# Fitting a nanobody to a Bacteroides transmembrane protein

A lone histidine sits on a helix near the end of the target, a transmembrane protein from Bacteroides. Around it, hydrophobic and charged side chains form a site that extends to an earlier, aromatic-rich segment.

Target sequence: MEVVNFIFCGIFITMYTAGWFFPKFRQYIKKNIWLDNLPGVLELIFLLNFSEYLFVEQWNWEYGEILSWVISILISLATYYWWDRLDRRTIKKHSKEI

Starting nanobody: QVQLVESGGGVVQAGGSLRLSCAASGSIDDIFIYAWYRQAPGNVRRLVAAIFRDTPVTNYEDSVRGRFTISRDNAENTVSLQMNSLKPEDTAIYYCNVYLQDFFGPGESDSWGQGTQVTVSS

Here is the predicted structure of the unmutated complex.
């Protein structure tokens, strides 16, 4: 595992965590299409490398490379839908407060 | 502090259209969400529509979904409500509202306009 992959992990975790706790910051990220997509791309790169390390190098599973791709894509899609749903939950919460 | 100036209310026949506008001034950088609320006689103030300042994500009350459209113009710091296919039950005082939120931290507050009357006659 290269040092750059740990840096990518640190970046996307920080962006997603800050976006979860600070809705104004999340809106700033989502305003810019490059910033909105950055953590998802970094997450996918990290997941591919980490799951390949686990499934192929450590656990030596017969179809480990295929499973690495499948699991990484599924987790990335789940995170993407979670990230998109945060805005809808936020606006509904604030819209109902009087 | 944010100041709000509402316009566009009036009297219209059922099935007609109106466009409400609200201009924001003051500490506009803290604006997080624009919203329109309405208050019918004898009732509480209820949400009509809301939109984020910085993204196009919206929320509508079920009774107005598909008939009303909220929009904003960040260059002019205005929020608008296009009201189509108006019904007598849409008769109310419509209020412009902004939610303000800190970039990092828990601080939030809101600001309200004075309201504009919309009357839909049969």
């Amino acid at each position: 595992m290269e040092v750059v992959n740990f840096i990518f992990c640190g970046i996307f975790i920080t962006m997603y965590t800050a976006g979860w706790f600070f809705p104004k910051f999340r809106q700033y990220i989502k305003k810019n299409i490059w910033l909105d997509n950055l953590p998802g791309v970094l997450e996918l790169i990290f997941l591919l490398n980490f799951s390949e390390y686990l499934f192929v190098e450590q656990w030596n599973w017969e179809y480990g490379e295929i499973l690495s791709w499948v699991i990484s894509i599924l987790i990335s899609l789940a995170t993407y839908y979670w990230w998109d749903r945060l805005d809808r939950r936020t606006i509904k919460k604030h819209s109902k407060e009087i | 502090q944010v100041q709000l100036v509402e316009s566009g209310g009036g009297v219209v026949q059922a099935g007609g259209s109106l466009r409400l506008s609200c201009a924001a001034s003051g500490s506009i950088d803290d604006i997080f969400i624009y919203a329109w609320y309405r208050q019918a006689p004898g009732n509480v103030r209820r949400l009509v529509a809301a939109i984020f300042r910085d993204t196009p994500v919206t929320n509508y009350e079920d009774s107005v979904r598909g008939r009303f459209t909220i929009s904003r113009d960040n260059a002019e710091n205005t929020v608008s409500l296009q009201m189509n296919s108006l019904k007598p039950e849409d008769t109310a005082i419509y209020y412009c509202n902004v939610y303000l939120q800190d970039f990092f931290g828990p601080g939030e507050s809101d600001s309200w306009g004075q309201g504009t009357q919309v009357t839909v006659s049969s």

All structures and binding outcomes here are computed predictions, not measurements. Numbering runs sequentially along each chain rather than following an antibody scheme.

The nanobody touches the target through its three binding loops, CDR1, CDR2 and CDR3, and part of its framework. Each step mutates the baseline, the best nanobody so far, and is judged against it.

## Step 1: Position 55

The mutation T to N at position 55 brings a large predicted loss in binding. In CDR2, T55 hydrogen-bonds to target Q27 and rests against Q27 and K30. Asparagine is also polar but lacks threonine's branched shape and methyl group, which may explain why no reliable complex emerges.

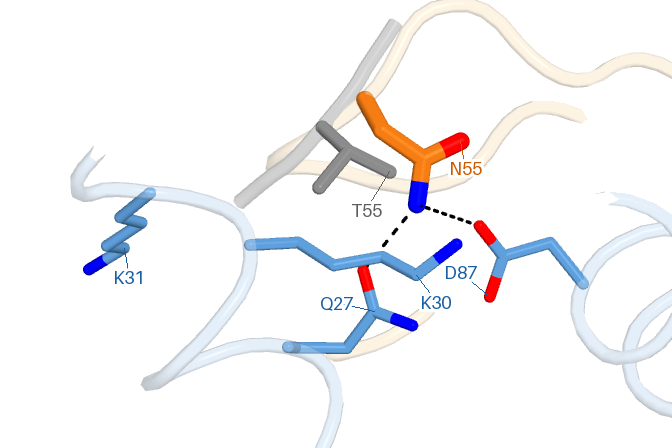
T to N at position 55, with the old side chain gray, the new one orange and target Q27, K30, K31 and D87 blue. Each close-up shows one of several predicted models, with close polar atoms joined by dashes; the text goes by what most predictions agree on, which may be fewer bonds.

## Step 2: Positions 32 and 57

With F to Y at position 32 and V to A at position 57, binding probably deteriorates sharply. F32 in CDR1 nestles among target P23, K24, Q27 and T90, while V57 in CDR2 meets target D87 and R88. The variant cannot be placed convincingly, and either the added hydroxyl or the shortened side chain could be responsible.

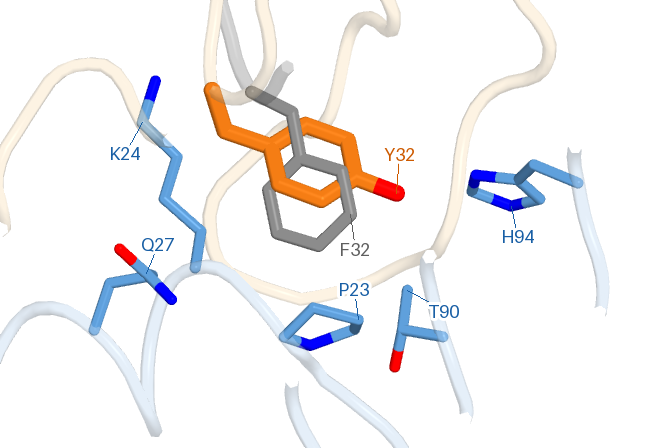
F to Y at position 32, near target P23, K24, Q27 and T90.

## Step 3: Position 52

For F to Y at position 52, predicted affinity is severely compromised. This CDR2 ring bridges both segments of the site, touching target Q27, D87, T90 and I91. Tyrosine yields no dependable arrangement, suggesting that its hydroxyl is hard to accommodate.

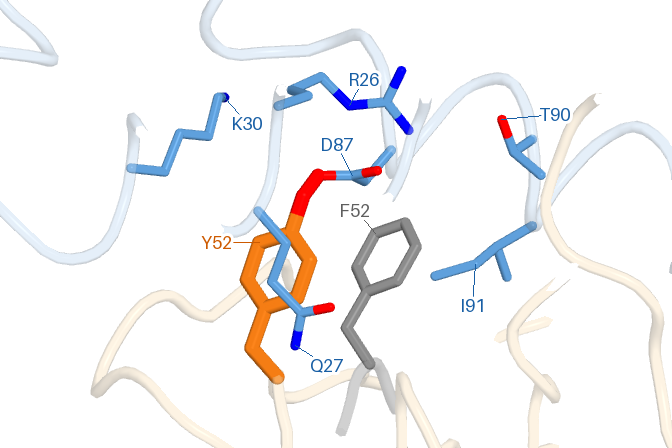
F to Y at position 52, near target Q27, D87, T90 and I91.

## Step 4: Position 52

F to L at position 52 appears to impair modelled binding. Leucine still reaches target Q27, D87 and I91 but loses T90. Hydrophobic character alone seems insufficient without the breadth of the ring.

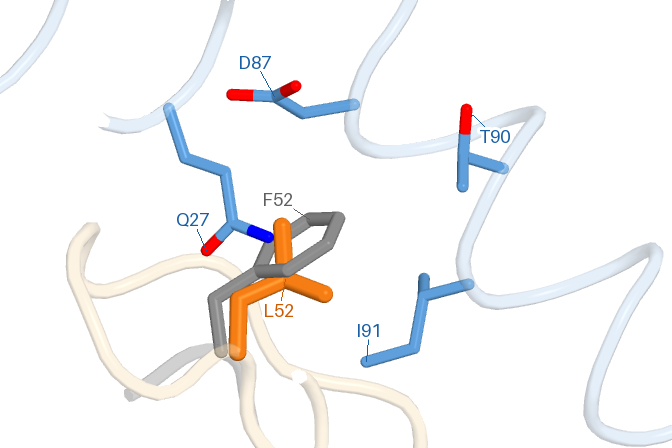
F to L at position 52, near target Q27, D87, T90 and I91.

## Step 5: Positions 33 and 99

Together, I to F at position 33 and Y to I at position 99 give a predicted loss. In CDR1, F33 retains isoleucine's contacts with target I91 and H94, but in CDR3, I99 only grazes the histidine that tyrosine lay against.

Binder V44 gains contact with target I98, while binder Y37, F52 and V57 lose their packing against target I98, T90 and R88, respectively. The interface seems to shift, though neither mutation can be singled out.

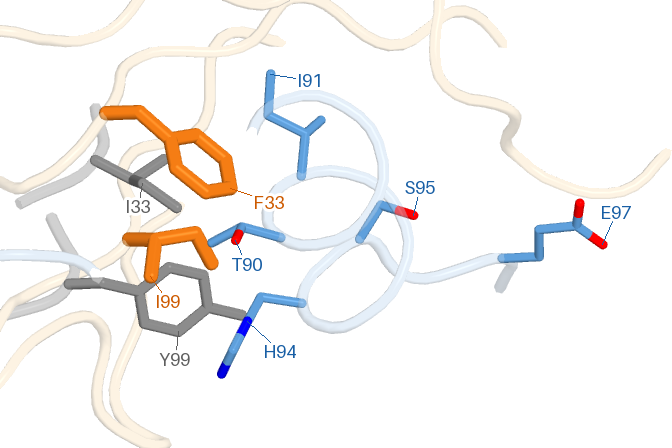
I to F at position 33 and Y to I at position 99, near target I91 and H94.

## Step 6: Position 32

With F to Y at position 32 alone, binding probably deteriorates greatly. Phenylalanine's fit among target P23, K24, Q27 and T90 gives way to an uncertain complex. The hydroxyl may crowd this niche or be buried without a partner. This mutation could account for step 2, leaving the effect of alanine at binder position 57 unknown.

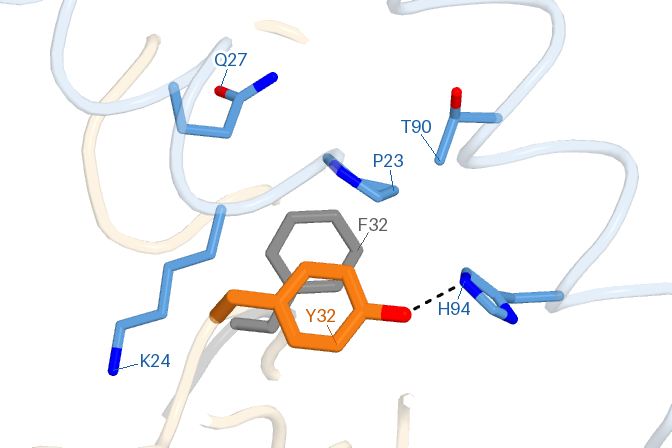
F to Y at position 32, beside target P23, K24, Q27 and T90.

## Step 7: Positions 32 and 103

For F to Y at both positions 32 and 103, expected affinity is badly compromised. F103 in CDR3 lies against target K24, F25 and Y28 in the baseline, whereas the variant has no trustworthy placement. Because tyrosine at binder position 32 is already damaging alone, little can be learned about position 103.

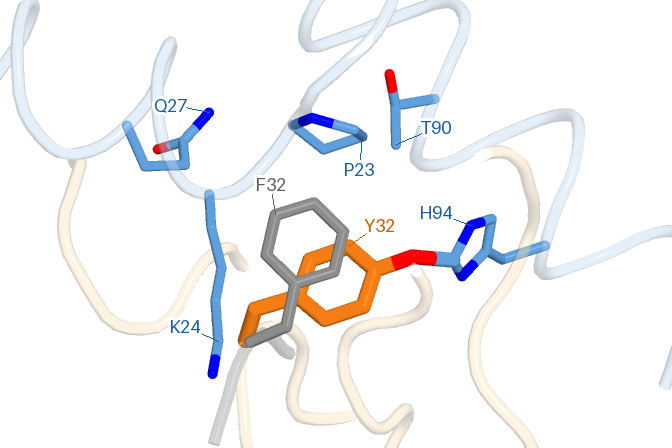
F to Y at position 32, with target P23, K24, Q27 and T90.

## Step 8: Positions 99 and 108

Combining Y to G at position 99 with E to M at position 108 appears to impair modelled binding. Within CDR3, methionine removes a negative charge near target E97 and touches target H94, but glycine gives up tyrosine's contact with that histidine. Binder D110 gains target I98, and binder T55 loses target K30. Losing the ring and loosening the loop may outweigh any relief of repulsion.

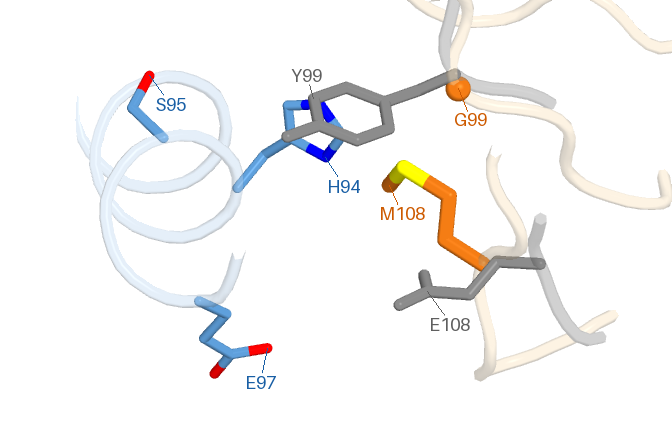
Y to G at position 99 and E to M at position 108, near target H94 and E97.

## Step 9: Positions 31 and 108

I to R at position 31 with E to D at position 108 produces a large predicted loss. I31 in CDR1 hydrogen-bonds through its backbone to target K24, and the variant finds no clear binding geometry. Arginine may repel that lysine, while aspartate preserves the negative charge near target E97, but their effects cannot be separated.

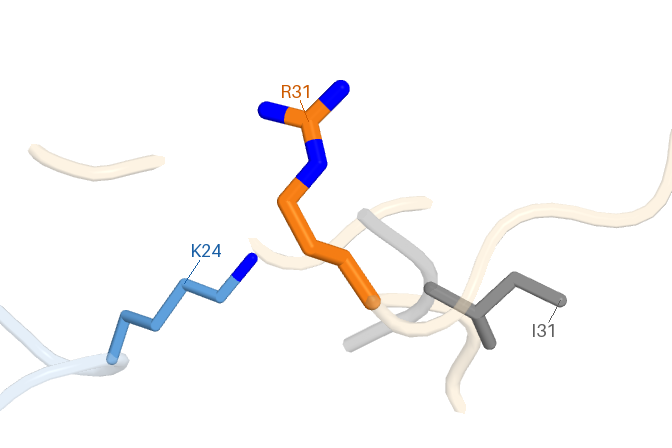
I to R at position 31, beside target K24.

## Step 10: Position 105

With G to P at position 105, binding probably deteriorates steeply. This CDR3 glycine only brushes target F22, so direct contacts do not explain why the complex becomes uncertain. Proline restricts the backbone and may forbid a turn that positions binder F103 and F104.

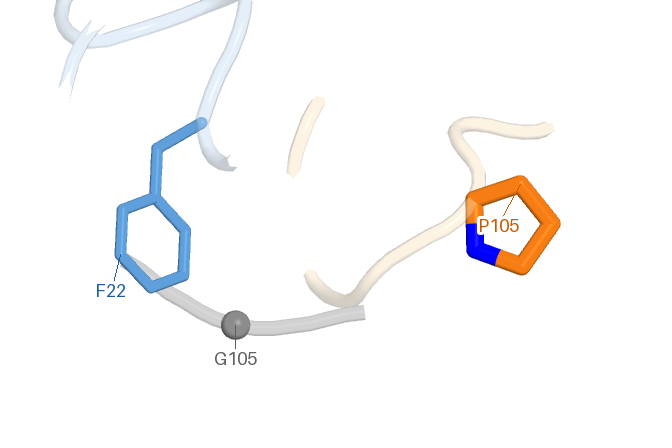
G to P at position 105, overlaid on the earlier design's pose beside target F22.

## Step 11: Positions 51 and 55

For I to V at position 51 with T to N at position 55, computed affinity is severely compromised. I51 in CDR2 scarcely meets target I91, whereas binder T55 engages target Q27 and K30. No credible complex results, as with the asparagine alone in step 1, so valine's effect remains unresolved.

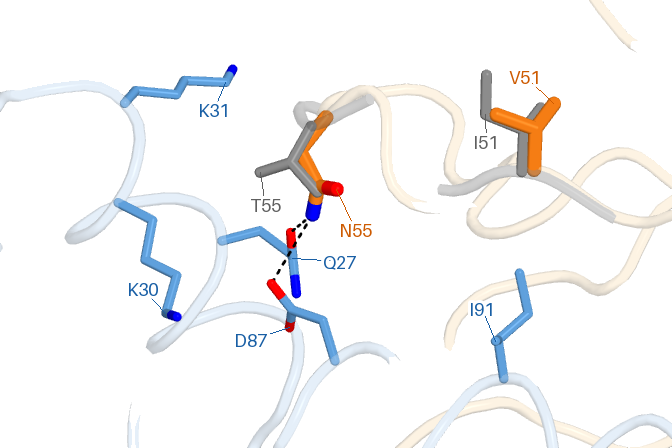
I to V at position 51 and T to N at position 55, near target Q27, K30 and I91.

## Step 12: Position 54

D to Y at position 54 appears to impair modelled binding greatly. The CDR2 aspartate lies against target K31, a natural neighbour for an acid. Tyrosine removes the charge and adds bulk, either of which might explain why the variant has no settled placement.

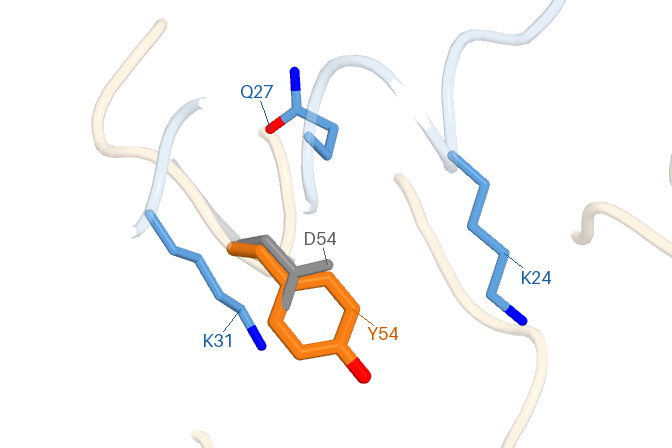
D to Y at position 54, near target K24, Q27 and K31.

## Step 13: Position 54

D to E at position 54 makes essentially no predicted difference. The longer acid touches target Q27 as well as K31 and forms a salt bridge with the lysine. The cost of ordering and desolvating glutamate may cancel that benefit. The baseline keeps aspartate.

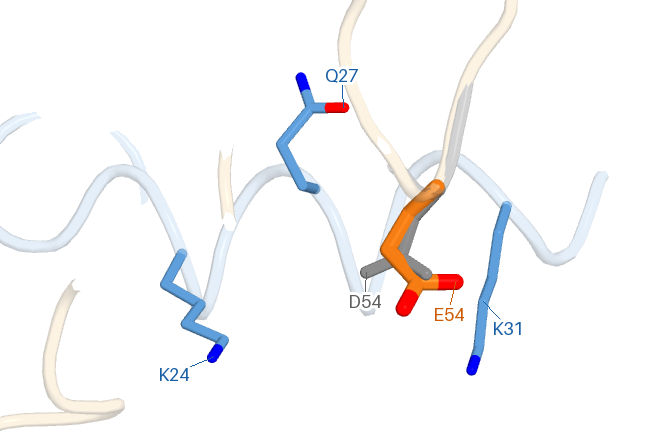
D to E at position 54, near target K24, Q27 and K31.

## Step 14: Positions 104 and 105

With F to Y at position 104 and G to L at position 105, binding probably deteriorates sharply. F104 in CDR3 contacts target F22 and F25, but the variant cannot be positioned reliably. A hydroxyl may suit this nonpolar patch poorly, or replacing glycine may distort the loop, as step 10 suggests.

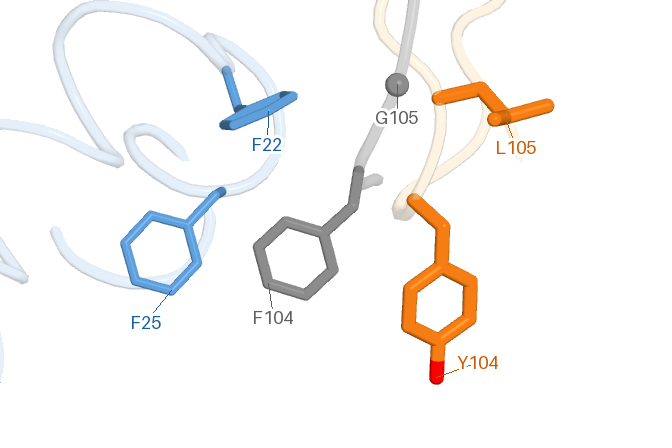
F to Y at position 104 and G to L at position 105, near target F22 and F25.

## Step 15: Positions 29 and 108

For D to S at position 29 with E to Q at position 108, predicted affinity is improved. In CDR1, serine preserves the backbone hydrogen bond to target K24. Glutamine makes no persistent contact but removes the negative charge beside target E97. Reduced repulsion is a plausible cause, although neither mutation is tested alone. Both enter the baseline.

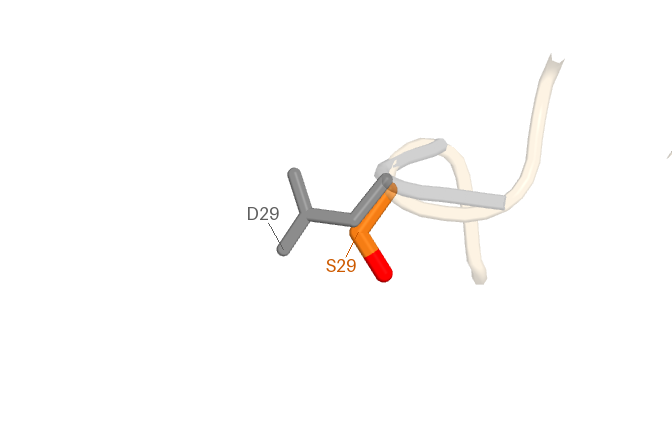
D to S at position 29, with no target residue close enough to be drawn.

## Step 16: Position 99

Y to R at position 99 appears to improve modelled binding. In the current baseline, tyrosine rests against target H94 and hydrogen-bonds to it. Arginine gives up that bond, keeps the packing and adds a salt bridge to target E97, so its long, positively charged side chain seems suited to both neighbours.

Binder Y37 and N97 now hydrogen-bond to target H94, and binder Q101 meets target K24. R99 is carried forward.

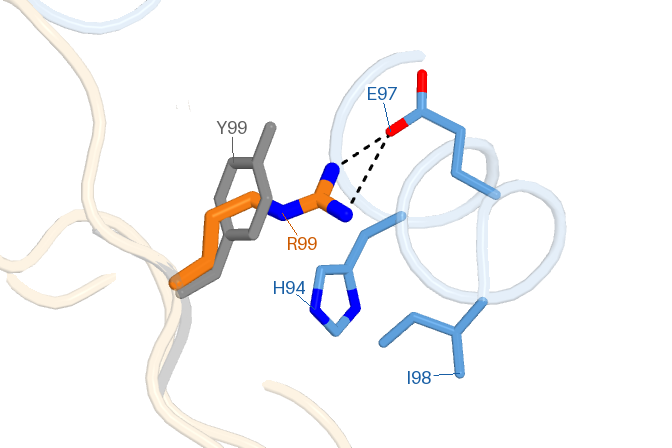
Y to R at position 99, near target H94, E97 and I98.

## Step 17: Position 50

A to R at position 50 causes a large predicted loss. The small CDR2 alanine sits directly against target I91. Arginine leaves no convincing complex, probably because it forces a bulky, charged group into a tight hydrophobic contact.

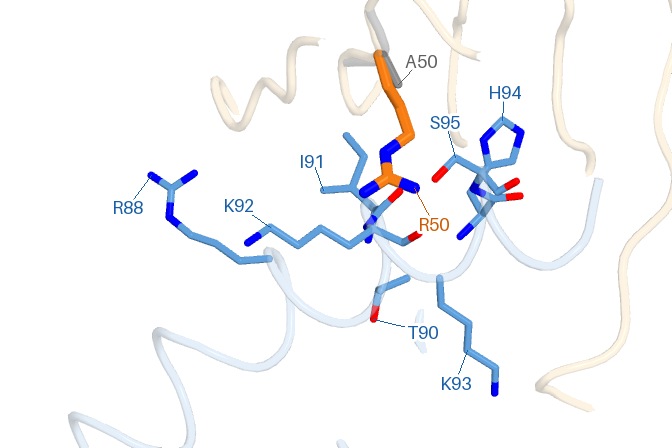
A to R at position 50, overlaid on the earlier design's pose near target I91, K92 and S95.

## Step 18: Position 104

With F to I at position 104, binding probably persists about unchanged. Isoleucine keeps the contacts with target F22 and F25, and binder F103 gains a hydrogen bond between its backbone and that of target F25. The patch seems to accept a nonaromatic hydrophobic partner, but the baseline retains F104.

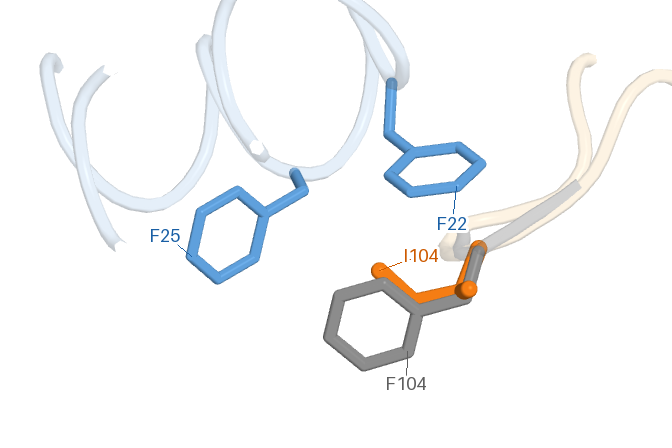
F to I at position 104, near target F22 and F25.

## Step 19: Position 52

For F to Y at position 52, now on the updated baseline, predicted affinity is compromised. Tyrosine keeps the contacts with target Q27, D87, T90 and I91 and adds hydrogen bonds to the backbone of D87 and I91. However, binder Y37 and N97 lose their bonds to target H94. Accommodating the hydroxyl may disturb the wider fit, consistent with step 3, and F52 stays.

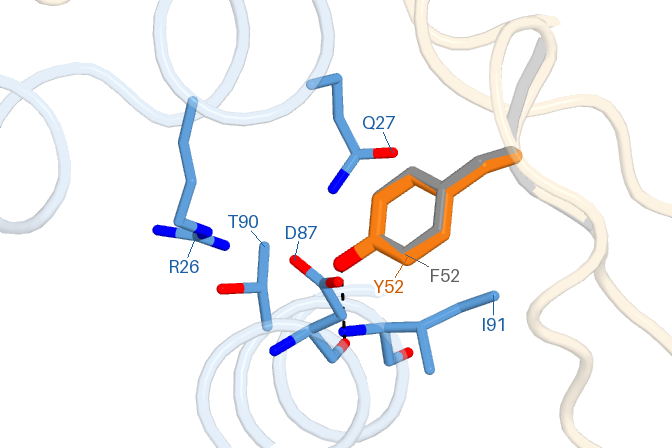
F to Y at position 52, beside target Q27, D87, T90 and I91.

## What this target wants from a binder

The best design comes from step 16 and carries D to S at position 29, Y to R at position 99 and E to Q at position 108. It is predicted to bind far better than the start, with moderate confidence in the interface.

Final nanobody: QVQLVESGGGVVQAGGSLRLSCAASGSISDIFIYAWYRQAPGNVRRLVAAIFRDTPVTNYEDSVRGRFTISRDNAENTVSLQMNSLKPEDTAIYYCNVRLQDFFGPGQSDSWGQGTQVTVSS

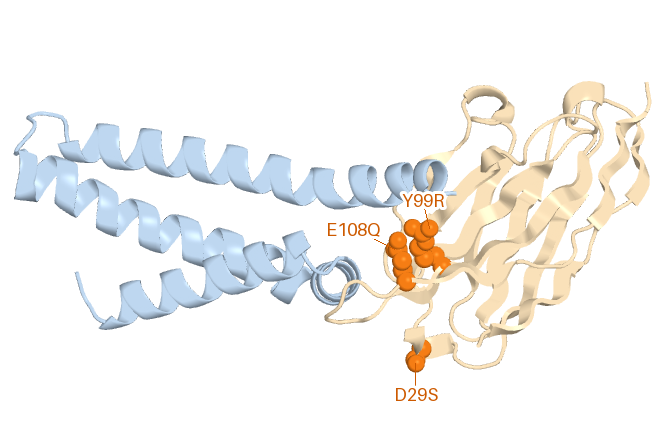
The final complex, with the target pale blue, the binder pale orange and side chains that differ from the start as orange spheres.

The predictions favor a closely fitted core: phenylalanines at binder positions 32 and 52 spanning both target segments, a small residue at 50 against target I91, and threonine at 55 beside target Q27. Binder F103 and a hydrophobic residue at 104, either phenylalanine or isoleucine, cover the aromatic patch, with glycine preferred at 105.

Around that core, they favor complementary charge. Either acid serves at binder position 54 beside target K31. Near target H94 and E97, the preferred combination is arginine at binder position 99 and neutral glutamine at 108, which hydrogen-bonds to E97 in the final model.

The changes to avoid in the binder are tyrosine at 32, 52 or 54, leucine at 52, asparagine at 55, arginine at 50 and proline at 105. Even a mutation that adds hydrogen bonds can weaken predicted binding, so each new contact must be weighed against those it displaces.